Engineer: A methionine lies among leucines and charged side chains on a largely helical face of enamine/imine deaminase. That face is the target site, and the binder is a nanobody.

Target: MRKLISSGSHLEEPIGFSRACRVGNLISVSGTAPIKDGQTAYIGDVYAQTKYCMELSMKAILEAGGEPAGIIRTRIMLTDISRWEEAAKAHGELFSTIKPACTFVEVSRFIDLAWLVETEMDCVLG

Starting binder: EVQLVESGGGLVQPGRSLTLSCAASGFISDSIMMGWYRQAPGKQRELVAAIISEVTYYADSVKGRFTISRDNAKNSIYLQMNSLRPEDTALYYCARLLYDFEVGGRVWGQGTQVTVSS

This is the structural model for those sequences.
């Protein structure tokens, strides 16, 4: 059984993507940018952008019928890997007990230059 | 050890409002996801609302009618329930949505009863 969660973005239809996709007990959350009310949030702030992206991803997991305890994978993509500790602080605050498999990686850039971070998550229901 | 105490339940007529409160004895921060669950007789417990920092989630059955909020200074979360319906009748629980390995599950309150009937 397949369930798609929308972010409300007008780009979802023409590009063919969802905020999250669930098949059975598996939920995958798309790369999530720090967009609040159509605008980039927390400009210049890696910690706050990381935290917000992950919180949006956790909301999508709840919408798909998952829960935070089932999160098994997080991926943090940064435009400047030297700032990884700022992102790691946000991750640690959210995931210190769940301890998902985690990746920090540098990317050249995102679609919007104000996005310092995007996050991905996977969740498995018990 | 975190303890959660719900209050504010009661008997109300359909269409009326109630505000539930949940006081925590331990640390709750913006980084801890908190939520409200409800359990009607003979049904499984269901998540109705959750909050982490400024991001909120609502089940489809309550969207537009219920509002979750957090007051970190009072170490509390709230559920504003408007336009109540008989199907909202349930025992309402406050919870942290993080797994607590010491107790083998989520930290739960004891619940507060909401009954909606004419």
């Amino acid at each position: 059984m397949r369930k798609l969660i929308s972010s409300g973005s007008h780009l979802e239809e023409p590009i063919g993507f969802s905020r999250a996709c669930r098949v059975g007990n598996l939920i995958s959350v798309s790369g999530t940018a720090p967009i609040k009310d159509g605008q980039t949030a927390y400009i210049g702030d890696v910690y706050a952008q990381t935290k917000y992206c992950m919180e949006l991803s956790m909301k999508a997991i709840l919408e798909a019928g998952g829960e935070p305890a089932g999160i098994i994978r997080t991926r943090i993509m940064l435009t400047d890997i030297s700032r990884w500790e700022e992102a790691a602080k946000a991750h640690g605050e959210l995931f210190s007990t769940i301890k998902p498999a985690c990746t920090f990686v540098e990317v050249s850039r995102f679609i919007d230059l104000a996005w310092l971070v995007e996050t991905e998550m996977d969740c498995v229901l018990g | 050890e975190v303890q959660l105490v719900e209050s504010g339940g009661g008997l109300v007529q359909p269409g009326r409002s109630l505000t539930l409160s949940c006081a925590a004895s331990g640390f709750i921060s913006d980084s801890i996801m908190m939520g409200w669950y409800r359990q009607a007789p003979g049904k499984q417990r269901e998540l109705v609302a959750a909050i982490i920092s400024e991001v909120t989630y609502y089940a489809d059955s309550v969207k537009g009618r219920f509002t979750i909020s957090r007051d970190n200074a009072k170490n509390s979360i709230y559920l504003q329930m408007n336009s109540l319906r008989p199907e909202d009748t349930a025992l309402y629980y406050c919870a942290r949505l993080l797994y607590d390995f010491e107790v083998g599950g989520r930290v739960w309150g004891q619940g507060t009863q909401v009954t909606v009937s004419s």

Analyst: Every structure and binding effect here is predicted by computation, and none is measured in a laboratory. Numbering is sequential along each chain, with no antibody scheme. Each variant makes substitutions in the template, the best binder so far.

Engineer: In CDR2, binder I52 rests against target E55, M58 and L94. Say whether I to Y at position 52 raises binding.

Analyst: It doesn't; it lowers predicted binding. No reliable pose emerges, so a poor fit for the larger ring is only a guess.

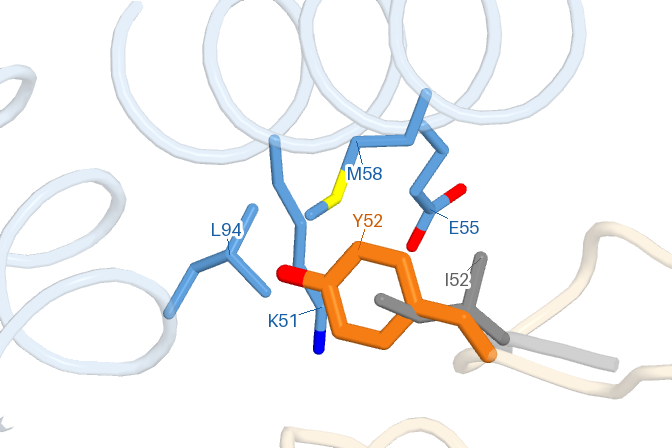
I to Y at position 52 near target E55, M58 and L94, with the old side chain gray, the new one orange and target residues blue. Here and below, any dashes link polar atoms that lie close in one sampled model; the description keeps to bonds found in a majority of the models.

Engineer: Binder S53 grazes target E55. Could S to R at position 53 weaken the interaction?

Analyst: Unlikely; predicted binding stays similar, and the template stands. Arginine hydrogen-bonds to target Y42 and forms a salt bridge with E55, but lies against positive K51, which may cancel the benefit.

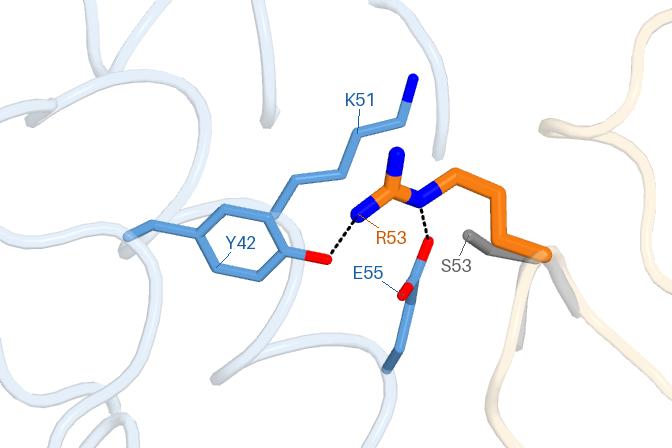
S to R at position 53, with target Y42, K51 and E55.

Engineer: Binder Y57 lies against target L62 and E63. Characterise the binding outcome of Y to R at position 57.

Analyst: Impaired binding is predicted, with no dependable pose. Trading a packing ring for a positive charge near target K59 may be unfavorable.

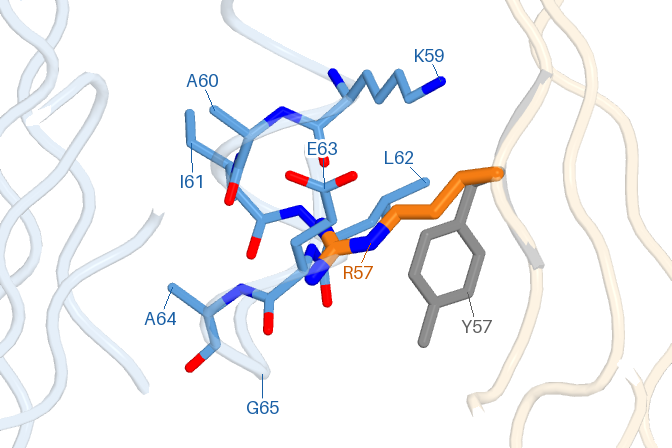
Y to R at position 57, overlaid on the earlier pose beside target K59, L62 and E63.

Engineer: In CDR3, binder L98 touches target I98. Does L to M at position 98 raise binding?

Analyst: It does, by a large predicted margin, and this becomes the template. Methionine reaches target M58, suggesting that its flexible, unbranched chain fits this nonpolar patch better.

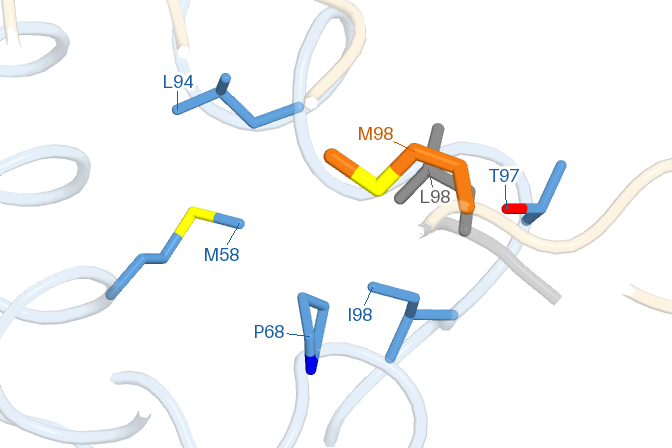
L to M at position 98, with target M58, P68 and I98.

Engineer: Binder S53 skims target E55, while binder Y57 meets target L62 and E63. Could S to G at position 53 with Y to I at position 57 weaken the interaction?

Analyst: Unlikely; they are expected to strengthen it, and both join the template. Glycine still skims target E55, isoleucine lies against target K59 and L62, and binder Y99 gains contact with target A69. The loop may settle better, but neither substitution can be credited alone.

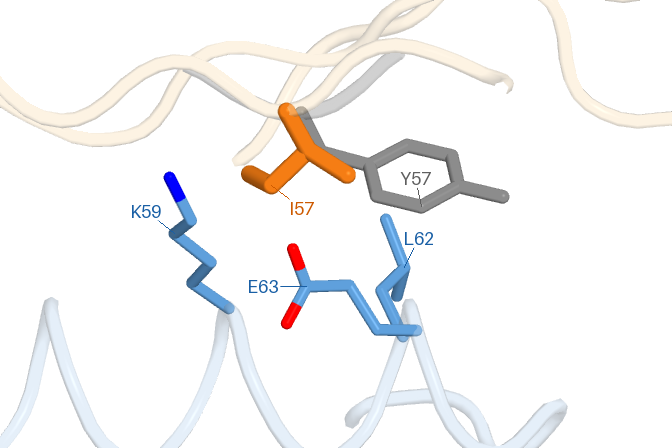
Y to I at position 57, with target K59, L62 and E63.

Engineer: Binder R106 forms a salt bridge with target E67. Characterise the outcome of R to Y at position 106.

Analyst: Weaker predicted binding. Tyrosine hydrogen-bonds to target E67 and the A69 backbone, but binder M98 and Y99 lose packing. Neutral hydrogen bonds apparently cannot make up for that and the missing charge pair.

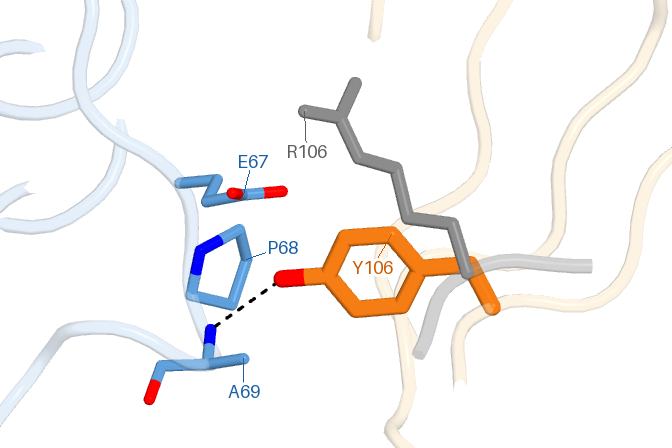
R to Y at position 106, with target E67, P68 and A69.

Engineer: Binder L97 contacts target L62 and P68. Binder Y99 touches target A69 and makes a backbone hydrogen bond with T97. Say whether L to V at position 97 with Y to H at position 99 raises binding.

Analyst: It doesn't; modelled binding falls sharply. Valine only brushes target L62, and histidine hardly reaches target I98. Both smaller side chains probably leave gaps, though their shares of the loss are unknown.

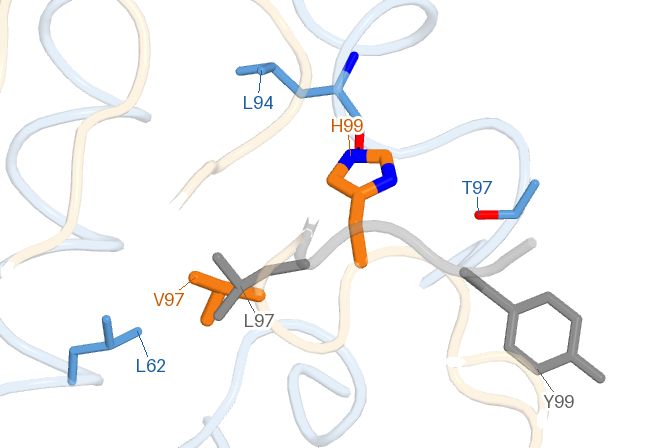
L to V at position 97 and Y to H at position 99 near target L62, L94 and T97, with the old binder overlaid on the new pose.

Engineer: Binder I52 now sits against target E55 and L94. Could I to K at position 52 weaken the interaction?

Analyst: Yes, a large loss is predicted. Lysine touches target L94 and hydrogen-bonds to the E93 backbone, but the pose shifts and binder E54 loses its salt bridge with target K36. A long, charged chain seems ill suited to this partly nonpolar spot.

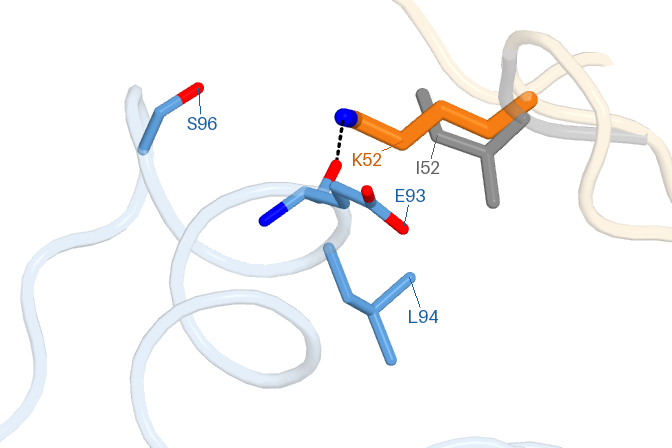
I to K at position 52 near target E93, L94 and S96, with the old binder overlaid on the new pose.

Engineer: Binder M98 meets target M58 and P68, and binder R106 pairs with target E67. Characterise M to G at position 98 with R to Y at position 106.

Analyst: Greatly impaired binding, as computed. Tyrosine hydrogen-bonds to target E67, while glycine holds no stable contact. The drop exceeds that for tyrosine alone, suggesting that methionine's packing matters.

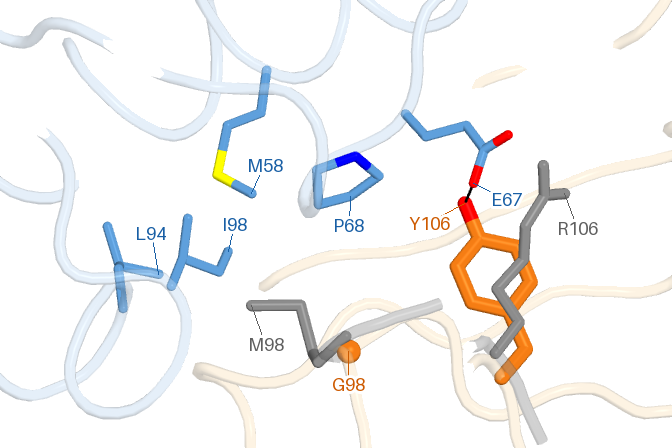
M to G at position 98 and R to Y at position 106, with target M58, E67 and P68.

Engineer: Binder F101 leans on target T97. Does F to P at position 101 raise binding?

Analyst: It does in the prediction, and proline enters the template. It scarcely meets target T97, so contacts don't explain the gain. Proline restricts the backbone and might steady CDR3.

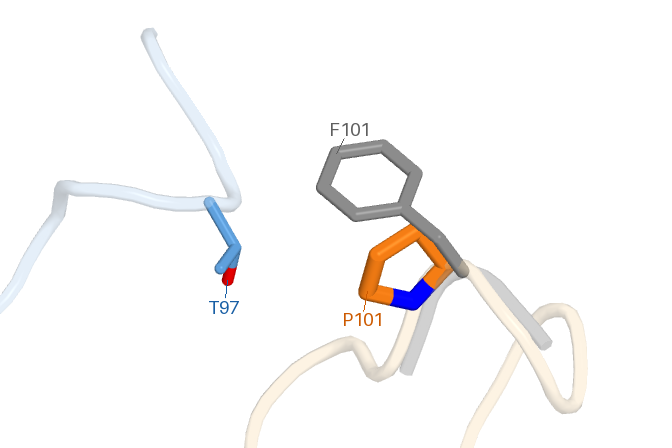
F to P at position 101, with target T97.

Engineer: In CDR1, binder M33 nestles against target M58, L62 and P68. Could M to Y at position 33 weaken the interaction?

Analyst: Yes, it is expected to weaken it greatly. Tyrosine leaves that patch, hydrogen-bonding to target E55 and touching L94, while binder S31 and L47 lose contacts. The rigid ring probably cannot fit where methionine does.

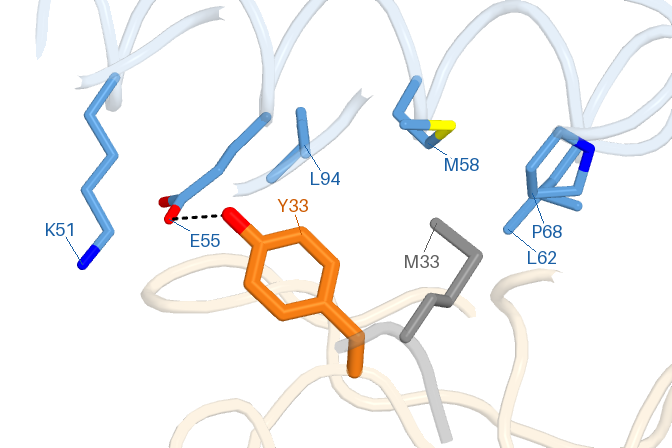
M to Y at position 33, with target E55, M58, L62, P68 and L94.

Engineer: Back to binder I52, against target E55 and L94. Characterise the outcome of I to R at position 52.

Analyst: Severely impaired binding is predicted. Like lysine, arginine hydrogen-bonds to the target E93 backbone and the pose shifts, here parting binder M33 from target M58. Together with tyrosine, these suggest a preference for a compact nonpolar side chain.

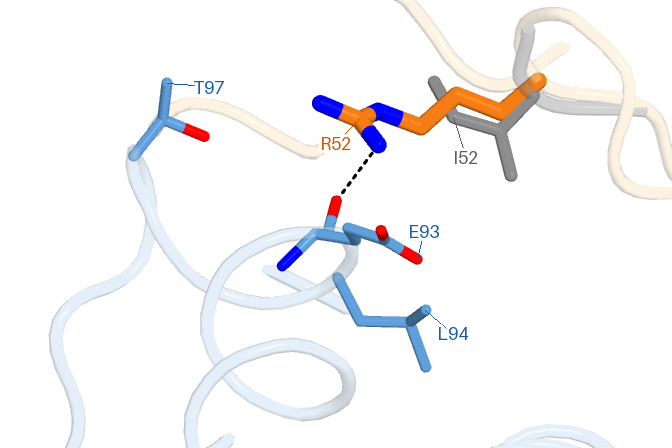
I to R at position 52 near target E93, L94 and T97, with the old binder overlaid on the new pose.

Engineer: Binder G53 has only glancing contact with target E55. Say whether G to E at position 53 raises binding.

Analyst: It doesn't; predicted binding drops steeply. Glutamate forms a salt bridge with target K51 but crowds negative E55. Arginine's mixed charge contacts are tolerated on the starting template, so this particular repulsion may cost more, or the present loop may need glycine's flexibility.

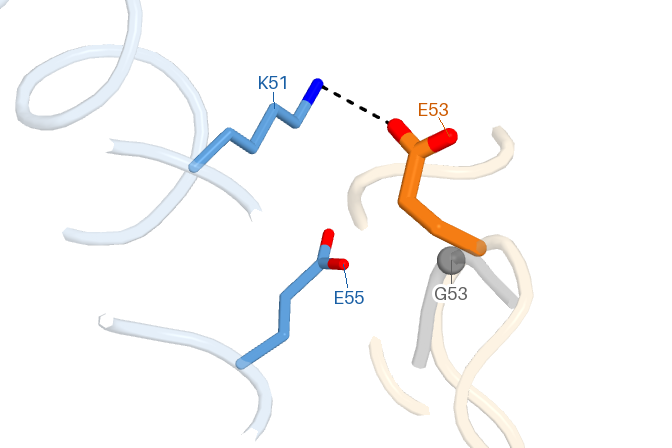
G to E at position 53, with target K51 and E55.

Engineer: Binder I57 rests on target K59, and binder Y99 on target A69 and T97. Could I to Q at position 57 with Y to S at position 99 weaken the interaction?

Analyst: Yes, the computed loss is large. Glutamine hydrogen-bonds to target K59 and touches E63, while serine hardly reaches target A69 or T97. Lost ring packing may contribute, but this variant cannot separate the two.

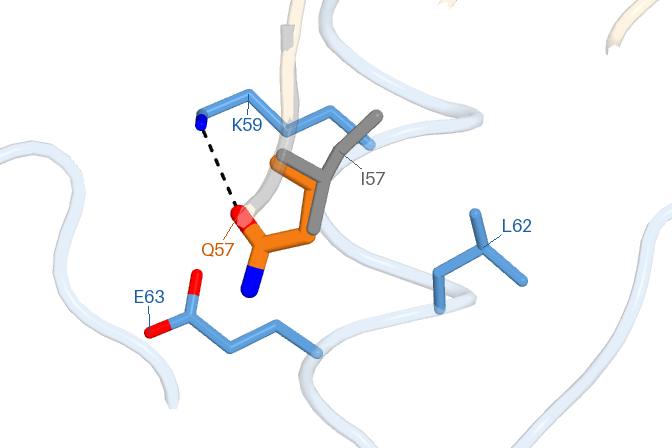
I to Q at position 57, with target K59, L62 and E63.

Engineer: Binder M33 covers target M58, L62 and P68. Binder E54 pairs with target K36, hydrogen-bonds to Y42 and touches Y52. Characterise M to W at position 33 with E to R at position 54.

Analyst: Much weaker predicted binding, without a trustworthy pose. Tryptophan's bulk or arginine's charge near target K36 could be responsible, or both.

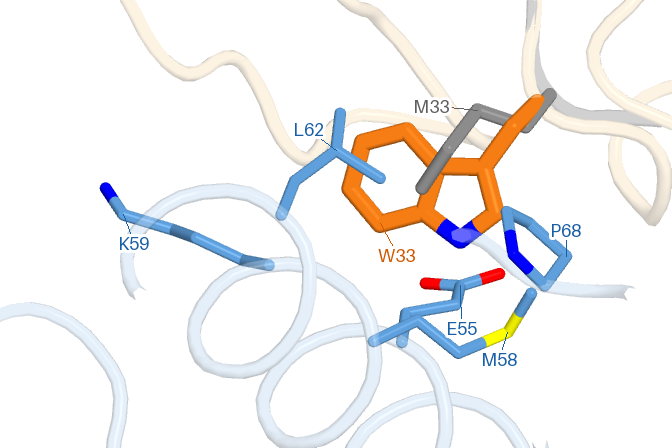
M to W at position 33, overlaid on the earlier pose beside target M58, L62 and P68.

Engineer: Binder I57 contacts target K59. Does I to Q at position 57 raise binding on its own?

Analyst: It doesn't; it lowers modelled binding, despite hydrogen-bonding to target K59 and touching E63. As arginine also fares poorly, this position probably prefers nonpolar packing along the target lysine's carbon chain.

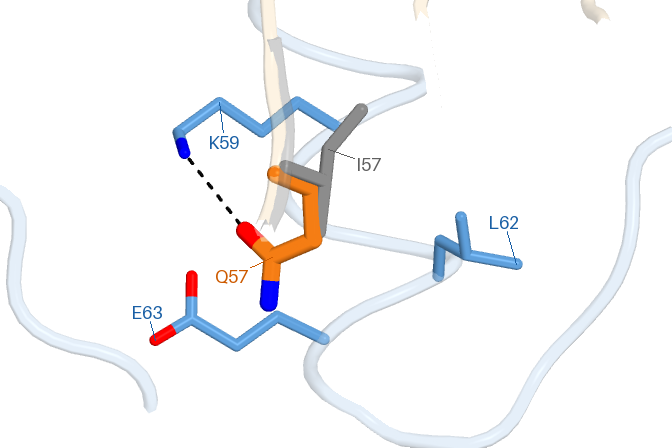
I to Q at position 57, beside target K59, L62 and E63.

Engineer: Binder Y99 spans target A69 and T97, with a backbone hydrogen bond to the latter. Could Y to S at position 99 alone weaken the interaction?

Analyst: Yes, that is the prediction. Serine only grazes both and the hydrogen bond disappears, so the ring may hold this stretch in place. Each half of the earlier pair thus carries a cost.

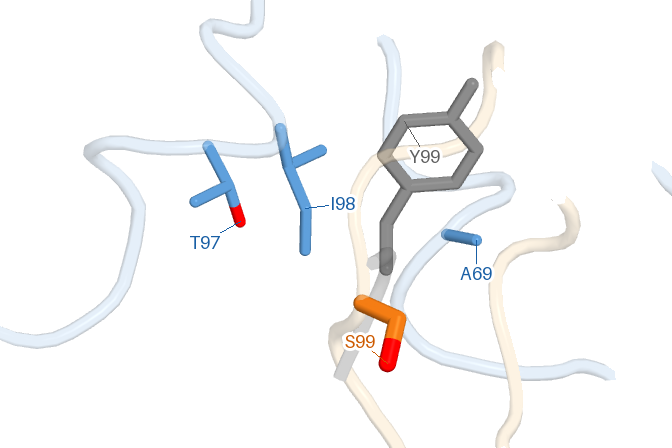
Y to S at position 99, with target A69, T97 and I98.

Engineer: Binder E54 engages target K36, Y42 and Y52. Characterise the outcome of E to S at position 54.

Analyst: Essentially unchanged predicted binding, and the template keeps glutamate. Serine loses the salt bridge and hydrogen bond, leaving faint contacts. Those bonds may only just repay the cost of taking glutamate out of water.

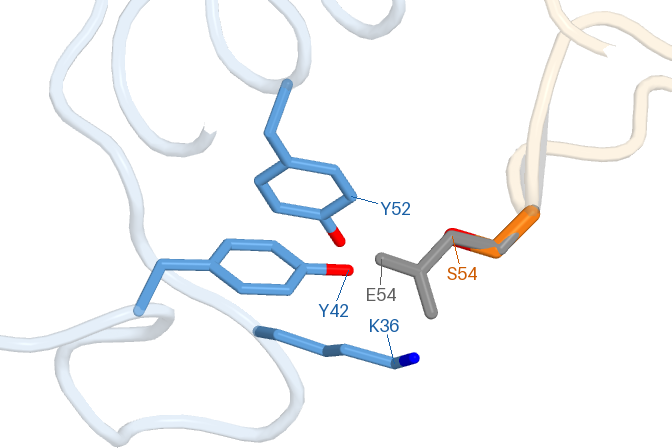
E to S at position 54, with target K36, Y42 and Y52.

Engineer: Which design ranks highest overall?

Analyst: The one carrying S to G at position 53, Y to I at position 57, L to M at position 98 and F to P at position 101. Its predicted binding is far better than the start's, and its interface is confidently modelled.

Final binder: EVQLVESGGGLVQPGRSLTLSCAASGFISDSIMMGWYRQAPGKQRELVAAIIGEVTIYADSVKGRFTISRDNAKNSIYLQMNSLRPEDTALYYCARLMYDPEVGGRVWGQGTQVTVSS

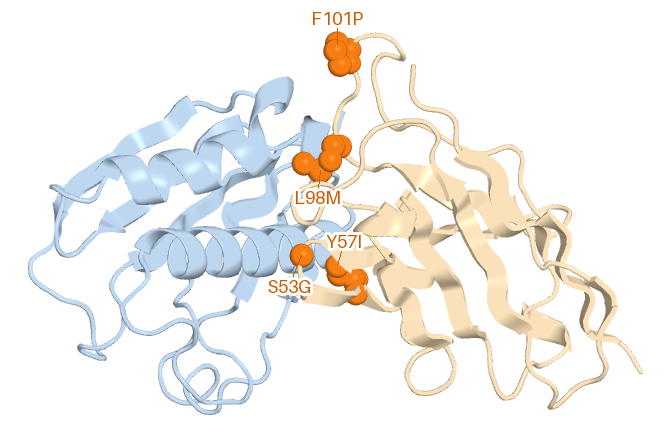
The whole final complex, with the target pale blue, the binder pale orange and side chains that differ from the start as orange spheres.

Engineer: What does this target want from a binder?

Analyst: The predictions favor nonpolar cover over target M58, L62 and P68, supplied by flexible binder M33 and M98 alongside L97. Around that core, they favor isoleucine at binder positions 52 and 57, tyrosine at 99, and arginine at 106 to pair with target E67. Proline at 101 helps with little contact, while glycine at 53 is supported only together with isoleucine at 57. The salt bridge from binder E54 appears dispensable.

They argue against tyrosine at binder position 33, bulky or positive residues at 52, glutamate at 53, glutamine or arginine at 57, and shrinking the side chains across 97 to 99. In these models, a new hydrogen bond or salt bridge does not make up for disturbed nonpolar packing.